A phenylalanine on a surface loop, flanked by a tyrosine and by basic residues, marked the binding site on archaeal 30S ribosomal protein S8. The starting design, a 63-residue minibinder, laid two helices across this loop and the neighboring surface.

Target sequence: MLHDPLADAISAVRNAEKAGKRECTIGKNSKMIREVLARMQETGYIEKFEVADTARGGKIKVLLSGKINDCKVIVPRYFVKKDEYEQWEKQFLPASGVGILLVSTSKGLASHRDVRGKLGGALVAYVY

Starting binder sequence: DEKEEELEYDEYMYNINRRALELLREEARKNGGKDKKYYRQLYEQIKEAIEEIEERMERRRKQ

The two are predicted to dock like this:
Amino acid sequence: MLHDPLADAISAVRNAEKAGKRECTIGKNSKMIREVLARMQETGYIEKFEVADTARGGKIKVLLSGKINDCKVIVPRYFVKKDEYEQWEKQFLPASGVGILLVSTSKGLASHRDVRGKLGGALVAYVY
Amino acid sequence: DEKEEELEYDEYMYNINRRALELLREEARKNGGKDKKYYRQLYEQIKEAIEEIEERMERRRKQ
Repeated sequence: MLHDPLADAISAVRNAEKAGKRECTIGKNSKMIREVLARMQETGYIEKFEVADTARGGKIKVLLSGKINDCKVIVPRYFVKKDEYEQWEKQFLPASGVGILLVSTSKGLASHRDVRGKLGGALVAYVY
Repeated sequence: DEKEEELEYDEYMYNINRRALELLREEARKNGGKDKKYYRQLYEQIKEAIEEIEERMERRRKQ
């Protein structure tokens, strides 16, 4: 029933990385998708992203760095306490200090690295 | 419009936290009352997050 453009966007990035492409295009332009891409860029998993074709609602062009081994939305939406991110790192990420969990917090979408010990939230996606 | 995008973003984040709350209730029920303090602490944090997002959305709708 529900179509999730974020899941589609993350799948497009993952598939392009697996294919060894330098870039991919996401056909949906939304703030949620841009916020996810921004967190990936800040941590070096993508090089950059740009909004294009704004006259037709916009597309997002993502420049890939080749550093993503896997990325996927997390379903179901587990909630994580501010001081218990470690158990969720072990479940979704390959090693201590490797990768990020994207978390829906009261203050917006954040990487777990920025909010551990400060804010809890619902898990959205992982990238490593 | 920037205000419309901010509201859509907050609504998406709200729905994610609501789904997390529903999952937590289901997990607590299946756990048969074990670890009640742990689940209560999680409920409290989720409810605080949801309330803060709701307040932000309400302020934007009134602008």

All structures and binding outcomes here were computed, and none was measured. Binder helix 1 ran from target K31 and M32 to F79, while helix 2 covered target F79, K81 and S106. Each mutant was compared with the baseline, the best design up to that point. Mutations always refer to the binder.

The first mutant combined Y9→L, Y12→A and A20→G in helix 1. Y9 had rested against target K31, M32 and E35 and hydrogen-bonded to the L109 backbone; Y12 had met target D4, L6 and M32; A20 had faced target R77 and F79. Under these mutations, predicted binding was far worse. No reliable pose emerged, possibly because all three side chains shrank and glycine weakens helices.

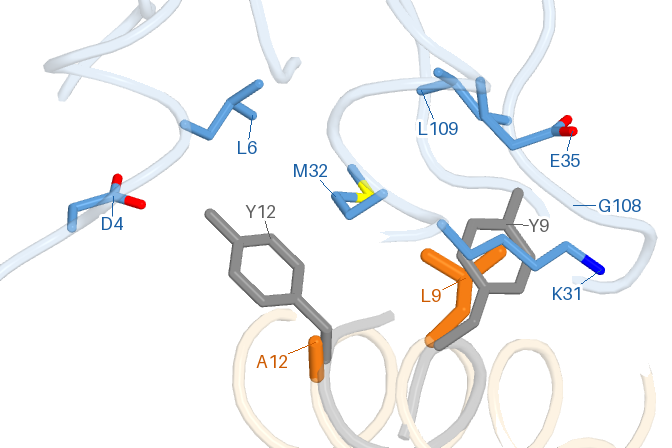
Y9→L and Y12→A overlaid on the earlier pose near target D4, K31, M32 and L109, with old side chains gray, new ones orange and target residues blue. These views use one predicted model apiece and draw its polar contacts as dashes; the discussion ignores those that don't recur across predictions.

M13→I altered a contact with target M32, S104, G108 and L109, and I46→V shortened a helix 2 contact with target F79. With both in place, modelled binding was stronger, and this mutant became the baseline. I13 kept M32, G108 and L109, its backbone hydrogen-bonded to S104, and V46 still reached F79. Compact, branched side chains may have fitted more closely.

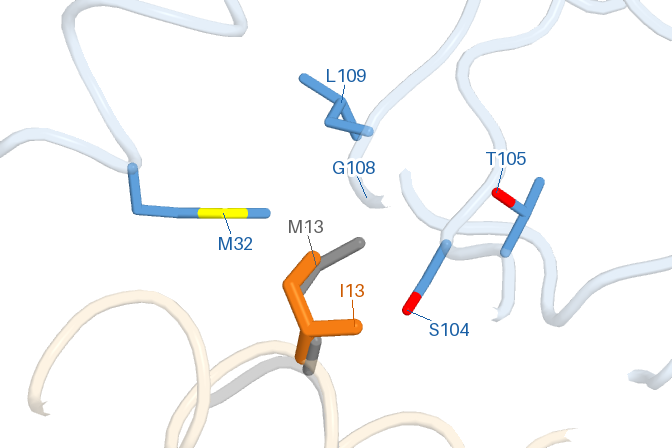
M13→I beside target M32, S104, G108 and L109.

I13→M restored the methionine facing target M32, alongside L23→I, where leucine had touched target P76 and Y78. Predicted affinity worsened. M13 recovered its original contacts and I23 kept the leucine's, but binder Y9 lost target G108 and binder I53 lost target S106, suggesting a small shift of the binder.

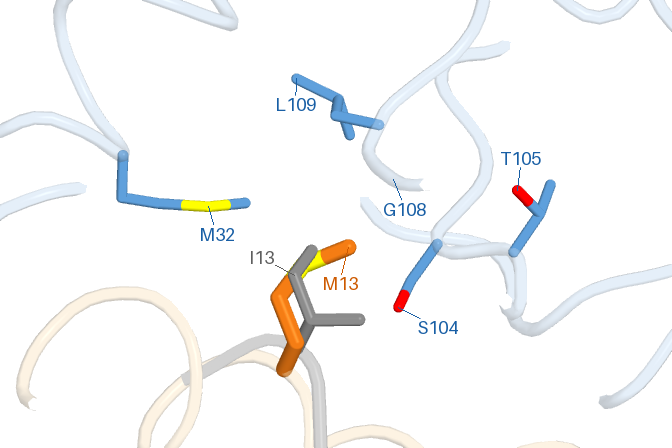
I13→M beside target M32, S104, G108 and L109.

E8→D changed a residue with no persistent target contact, and I53→E replaced one lying against target S106. The pair severely impaired computed binding. The complex could not be placed reliably, perhaps because a charge suited the snug S106 contact poorly.

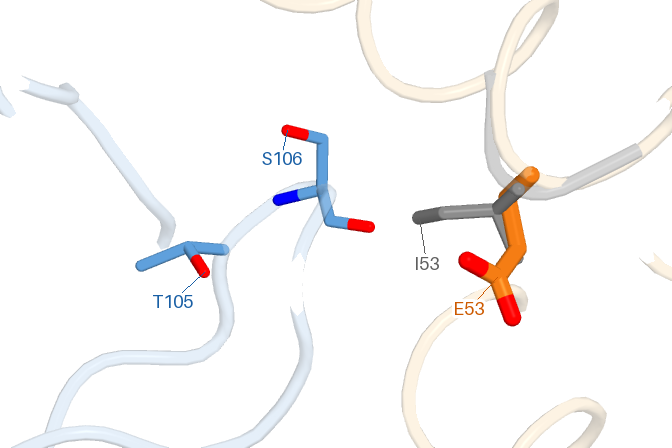
I53→E overlaid on the earlier pose near target T105 and S106.

Y9→E removed the ring lying over target K31, M32, E35 and G108, and A20→L enlarged the residue facing target R77 and F79. Grafting them onto the baseline greatly loosened its predicted grip. No dependable pose remained; glutamate may have been repelled by E35, and leucine may have lacked room.

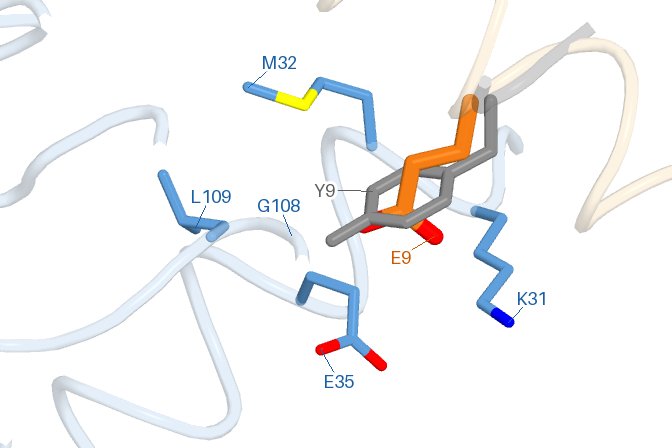
Y9→E overlaid on the earlier pose near target K31, M32 and E35.

Y12→L, A20→R and I53→L changed residues that had met target D4 and M32, R77 and F79, and S106, respectively. The set was highly unfavorable for predicted binding. The pose was unresolved, although a bulky cation beside R77 was a plausible cause.

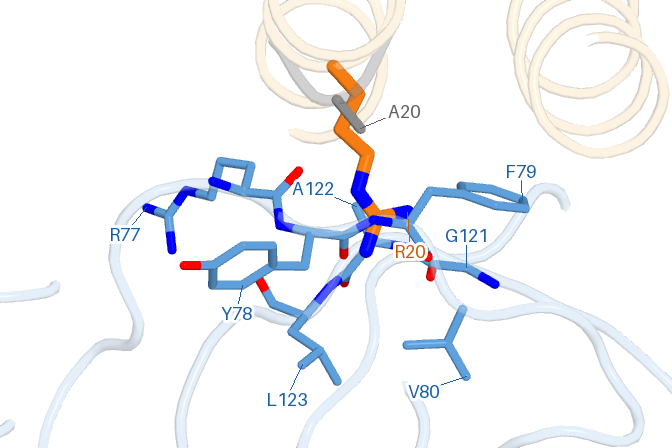
A20→R overlaid on the earlier pose near target R77, Y78 and F79.

L24→M, Q45→E and V46→K surrounded target F79, which L24 had grazed and the other two had contacted; Q45 had also reached target K81. Under these mutations, modelled binding was much worse. No clear pose formed, and covering the aromatic ring with a charged lysine may have been costly.

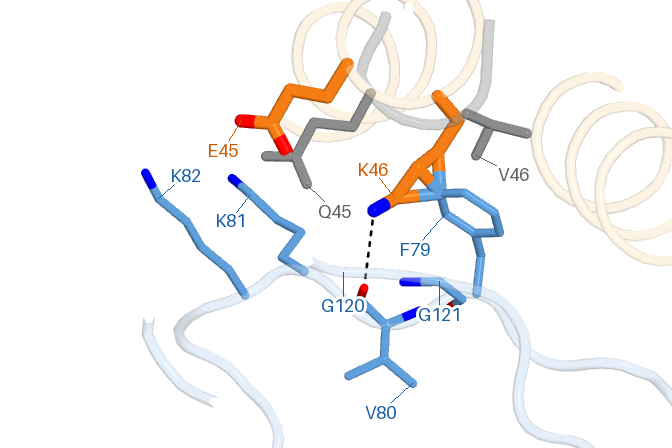
V46→K and Q45→E near target F79 and K81.

L24→T and E27→Q changed helix 1 residues that had only brushed target F79 and Y78, respectively. With them in place, predicted binding was far stronger, and both entered the baseline. T24 still grazed F79 and Q27 made no lasting contact, while binder I13 lost target L109 and binder Q45 lost F79. The contacts did not explain the gain.

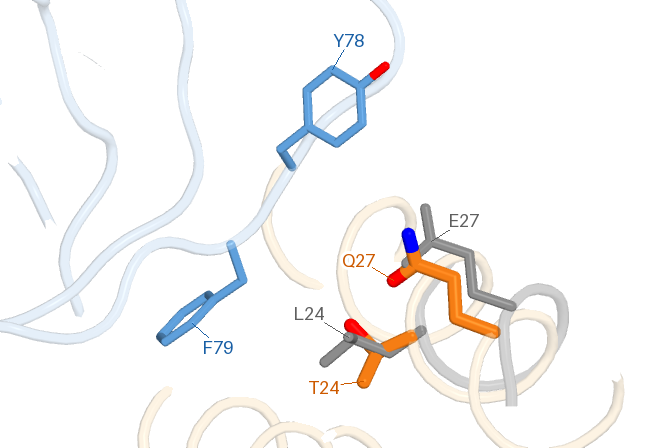
L24→T and E27→Q near target Y78 and F79.

Y9→I removed the hydrogen bond to the target L109 backbone, and L23→M changed the contact with target P76 and Y78. Computed affinity worsened sharply. The pose was uncertain; isoleucine probably could replace neither the ring's broad surface nor its hydroxyl.

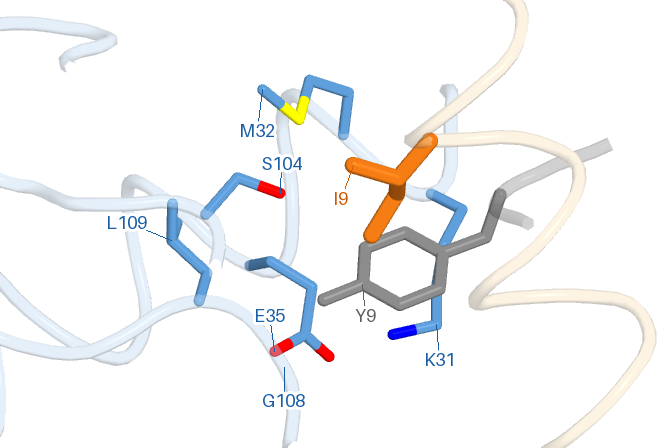
Y9→I near target K31, M32, E35 and L109.

In helix 2, Q41→F, V46→R and A49→L enlarged residues that had grazed target K81, touched F79 and touched S106, respectively. Together they greatly impaired predicted binding. No trustworthy pose emerged, consistent with crowding or, as with lysine, a misplaced charge at position 46.

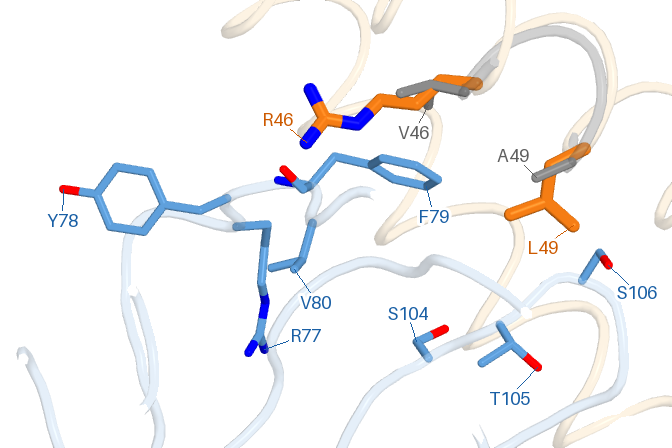
V46→R and A49→L overlaid on the earlier pose near target F79 and S106.

Y38→I and Q45→A altered two contacts with target K81; Y38 had also hydrogen-bonded to target E84. Grafting them onto the baseline markedly loosened its modelled grip. I38 made no stable contact, while A45 touched target F79 instead and binder I13 gained target S104. Losing both contacts with K81, and the bond to E84, probably outweighed those additions.

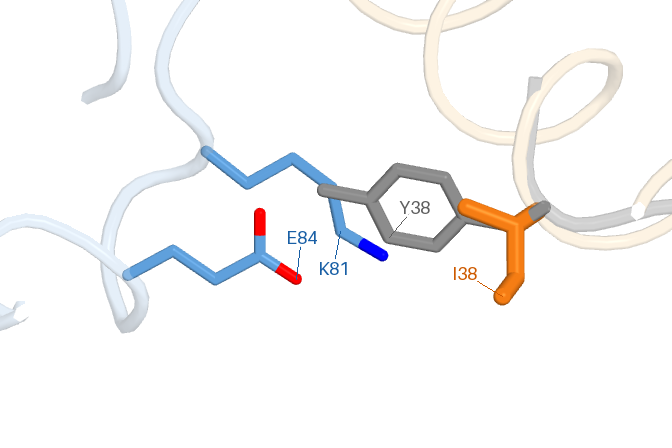
Y38→I near target K81 and E84.

E6→R reversed the charge of a residue salt-bridged to target K31, and L42→Y enlarged one lying against target F79 and K81. The pair was strongly unfavorable for predicted binding. The binder found no reliable position, which repulsion from K31 or crowding at F79 could explain.

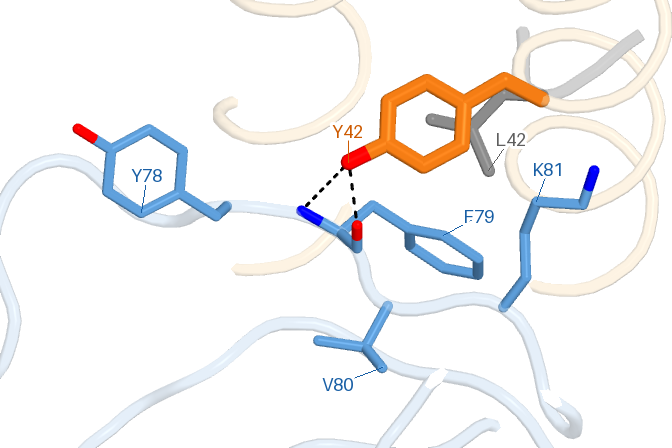
L42→Y near target F79 and K81.

E6→Y removed the same salt bridge to target K31, and A20→Q lengthened the residue facing target R77 and F79. Under these mutations, computed binding was far worse. The pose was again unresolved. Every replacement of A20 had accompanied a large loss, suggesting a space suited to a methyl group, although none was tested alone.

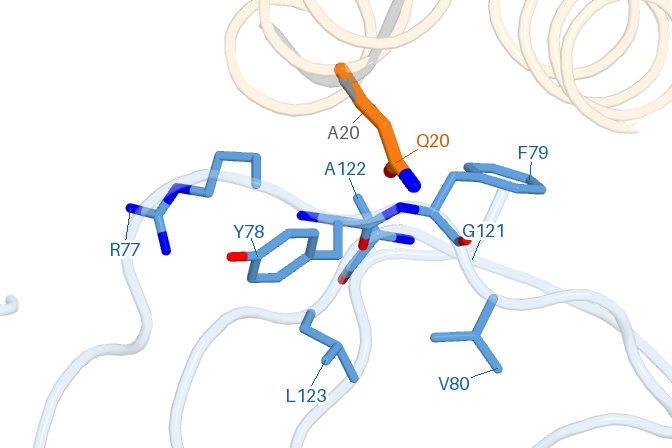
A20→Q overlaid on the earlier pose near target R77, Y78 and F79.

Y12→D, R40→K and Q45→E came next. Y12 had met target D4, L6 and M32, R40 had lacked a regular partner, and Q45 had touched target K81. With all three in place, predicted binding was stronger, and they were carried forward. D12 kept only M32, K40 remained free, and E45 lay against target F79. Binder I13 regained target L109, and binder N17 added a hydrogen bond to the target S104 backbone, suggesting that helix 1 sat better. The earlier losses involving Y12 and Q45→E may therefore have come from the accompanying mutations.

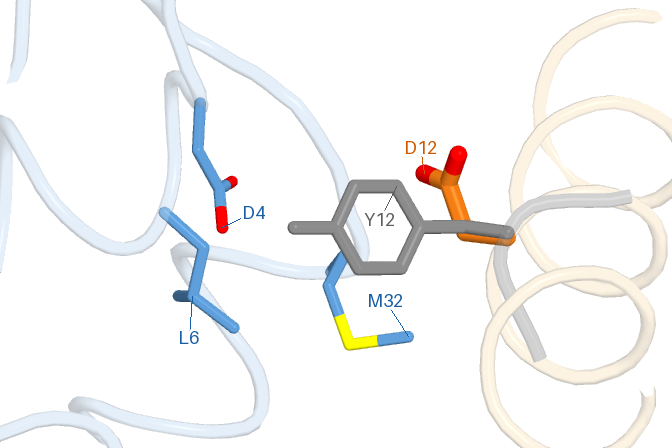
Y12→D near target D4, L6 and M32.

E45→M changed a contact with target F79, and E52→Y replaced a residue hydrogen-bonded to target S106 and salt-bridged to K107. Modelled affinity worsened. M45 shifted to target K81, Y52 merely touched S106, and the contacts just gained by I13 and N17 disappeared. Removing the polar bonds at position 52 was a likely contributor.

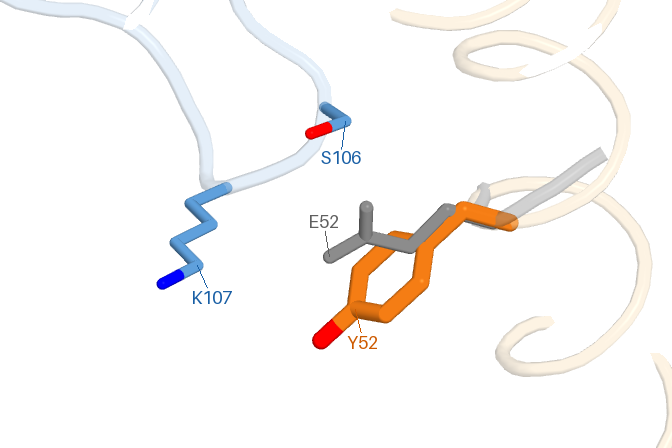
E52→Y near target S106 and K107.

N17→L removed the hydrogen bonds to target S104, and Q41→E changed a glancing contact with target K81. The pair hardly moved predicted binding, and the baseline stayed. L17 reached target F79, E41 still skimmed K81, and binder I13 lost target M32 and L109. The new hydrophobic contact may have offset the losses.

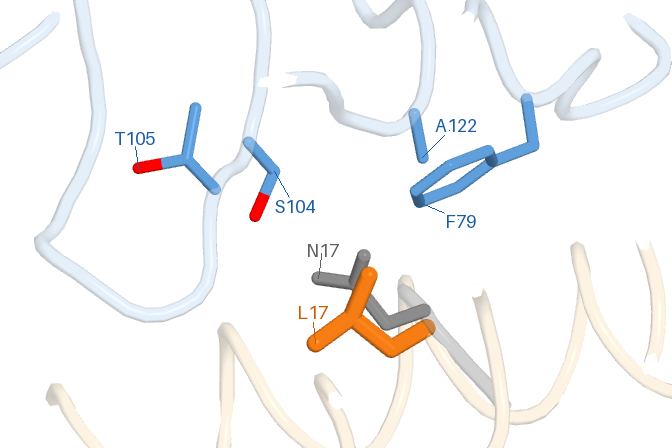
N17→L near target F79 and S104.

Y9→W, R19→M and L42→I altered the ring over target M32, a like-charge contact with target R77, and a contact with target F79 and K81. Grafting them onto the baseline greatly loosened its predicted grip. M19 and I42 kept their partners, and W9 covered the same patch but lacked the hydrogen bond to target L109. Binder E6, I13 and N17 also lost interactions, suggesting that the larger ring unsettled helix 1.

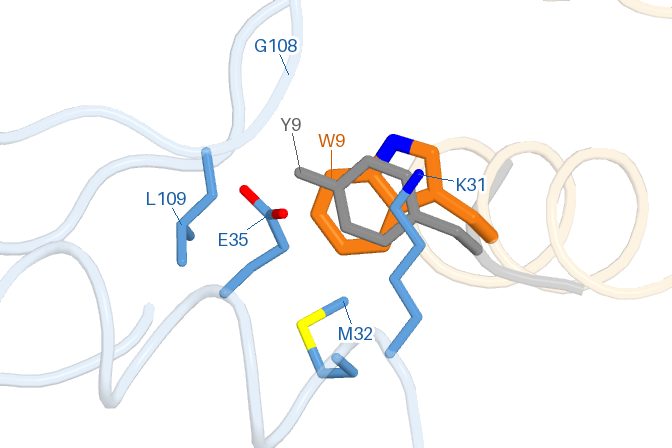
Y9→W near target K31, M32, E35 and L109.

N17→L, again replacing the hydrogen-bonding partner of target S104, was paired with R19→Q beside target R77. The combination was roughly neutral for predicted binding and was not kept. Q19 hydrogen-bonded to R77 and L17 touched target F79, while binder I13 again lost target M32 and L109. Gains and losses apparently balanced.

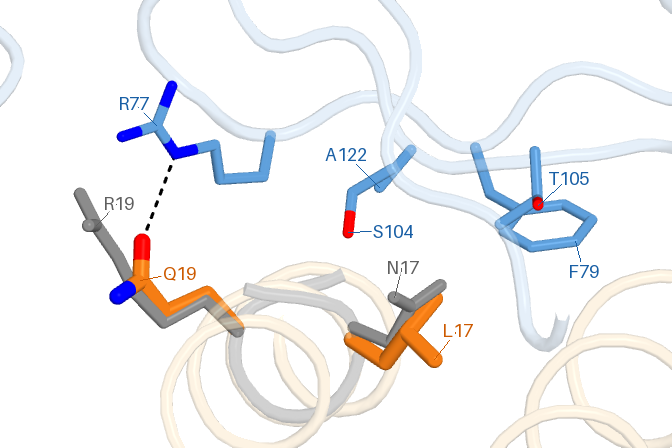
N17→L and R19→Q near target R77, F79 and S104.

The best design carried Y12→D, M13→I, L24→T, E27→Q, R40→K, Q45→E and I46→V. It was predicted to bind far better than the start, with a confidently modelled interface.

Final binder sequence: DEKEEELEYDEDIYNINRRALELTREQARKNGGKDKKYYKQLYEEVKEAIEEIEERMERRRKQ

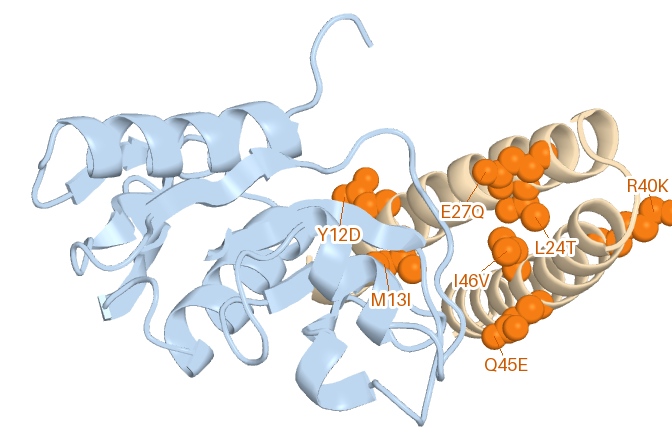
The final complex, with the target pale blue, the binder pale orange and side chains that differ from the start as orange spheres.

Because mutations were always tested in groups, preferences at single positions remained inferences. The predictions favored surrounding target F79 with alanine at binder position 20, leucine at 42 and valine at 46. On helix 1, they favored tyrosine at 9, covering target M32 and bonding to the L109 backbone, with isoleucine at 13 and leucine at 23; I16, never varied, lay against target R77, S104 and V124. Helix 2 fared best with Y38 reaching target K81 and E84, and I53 against target S106. Glutamates at 6 and 52 complemented target K31 and K107.

Binder positions 12, 17, 19 and 45 tolerated some change, and the largest gain came from neutral polar residues at the rim, at 24 and 27. The predictions argued against replacing Y9 or Y38, resizing A20, placing a positive charge at 46, or removing the acids that paired with the target's lysines.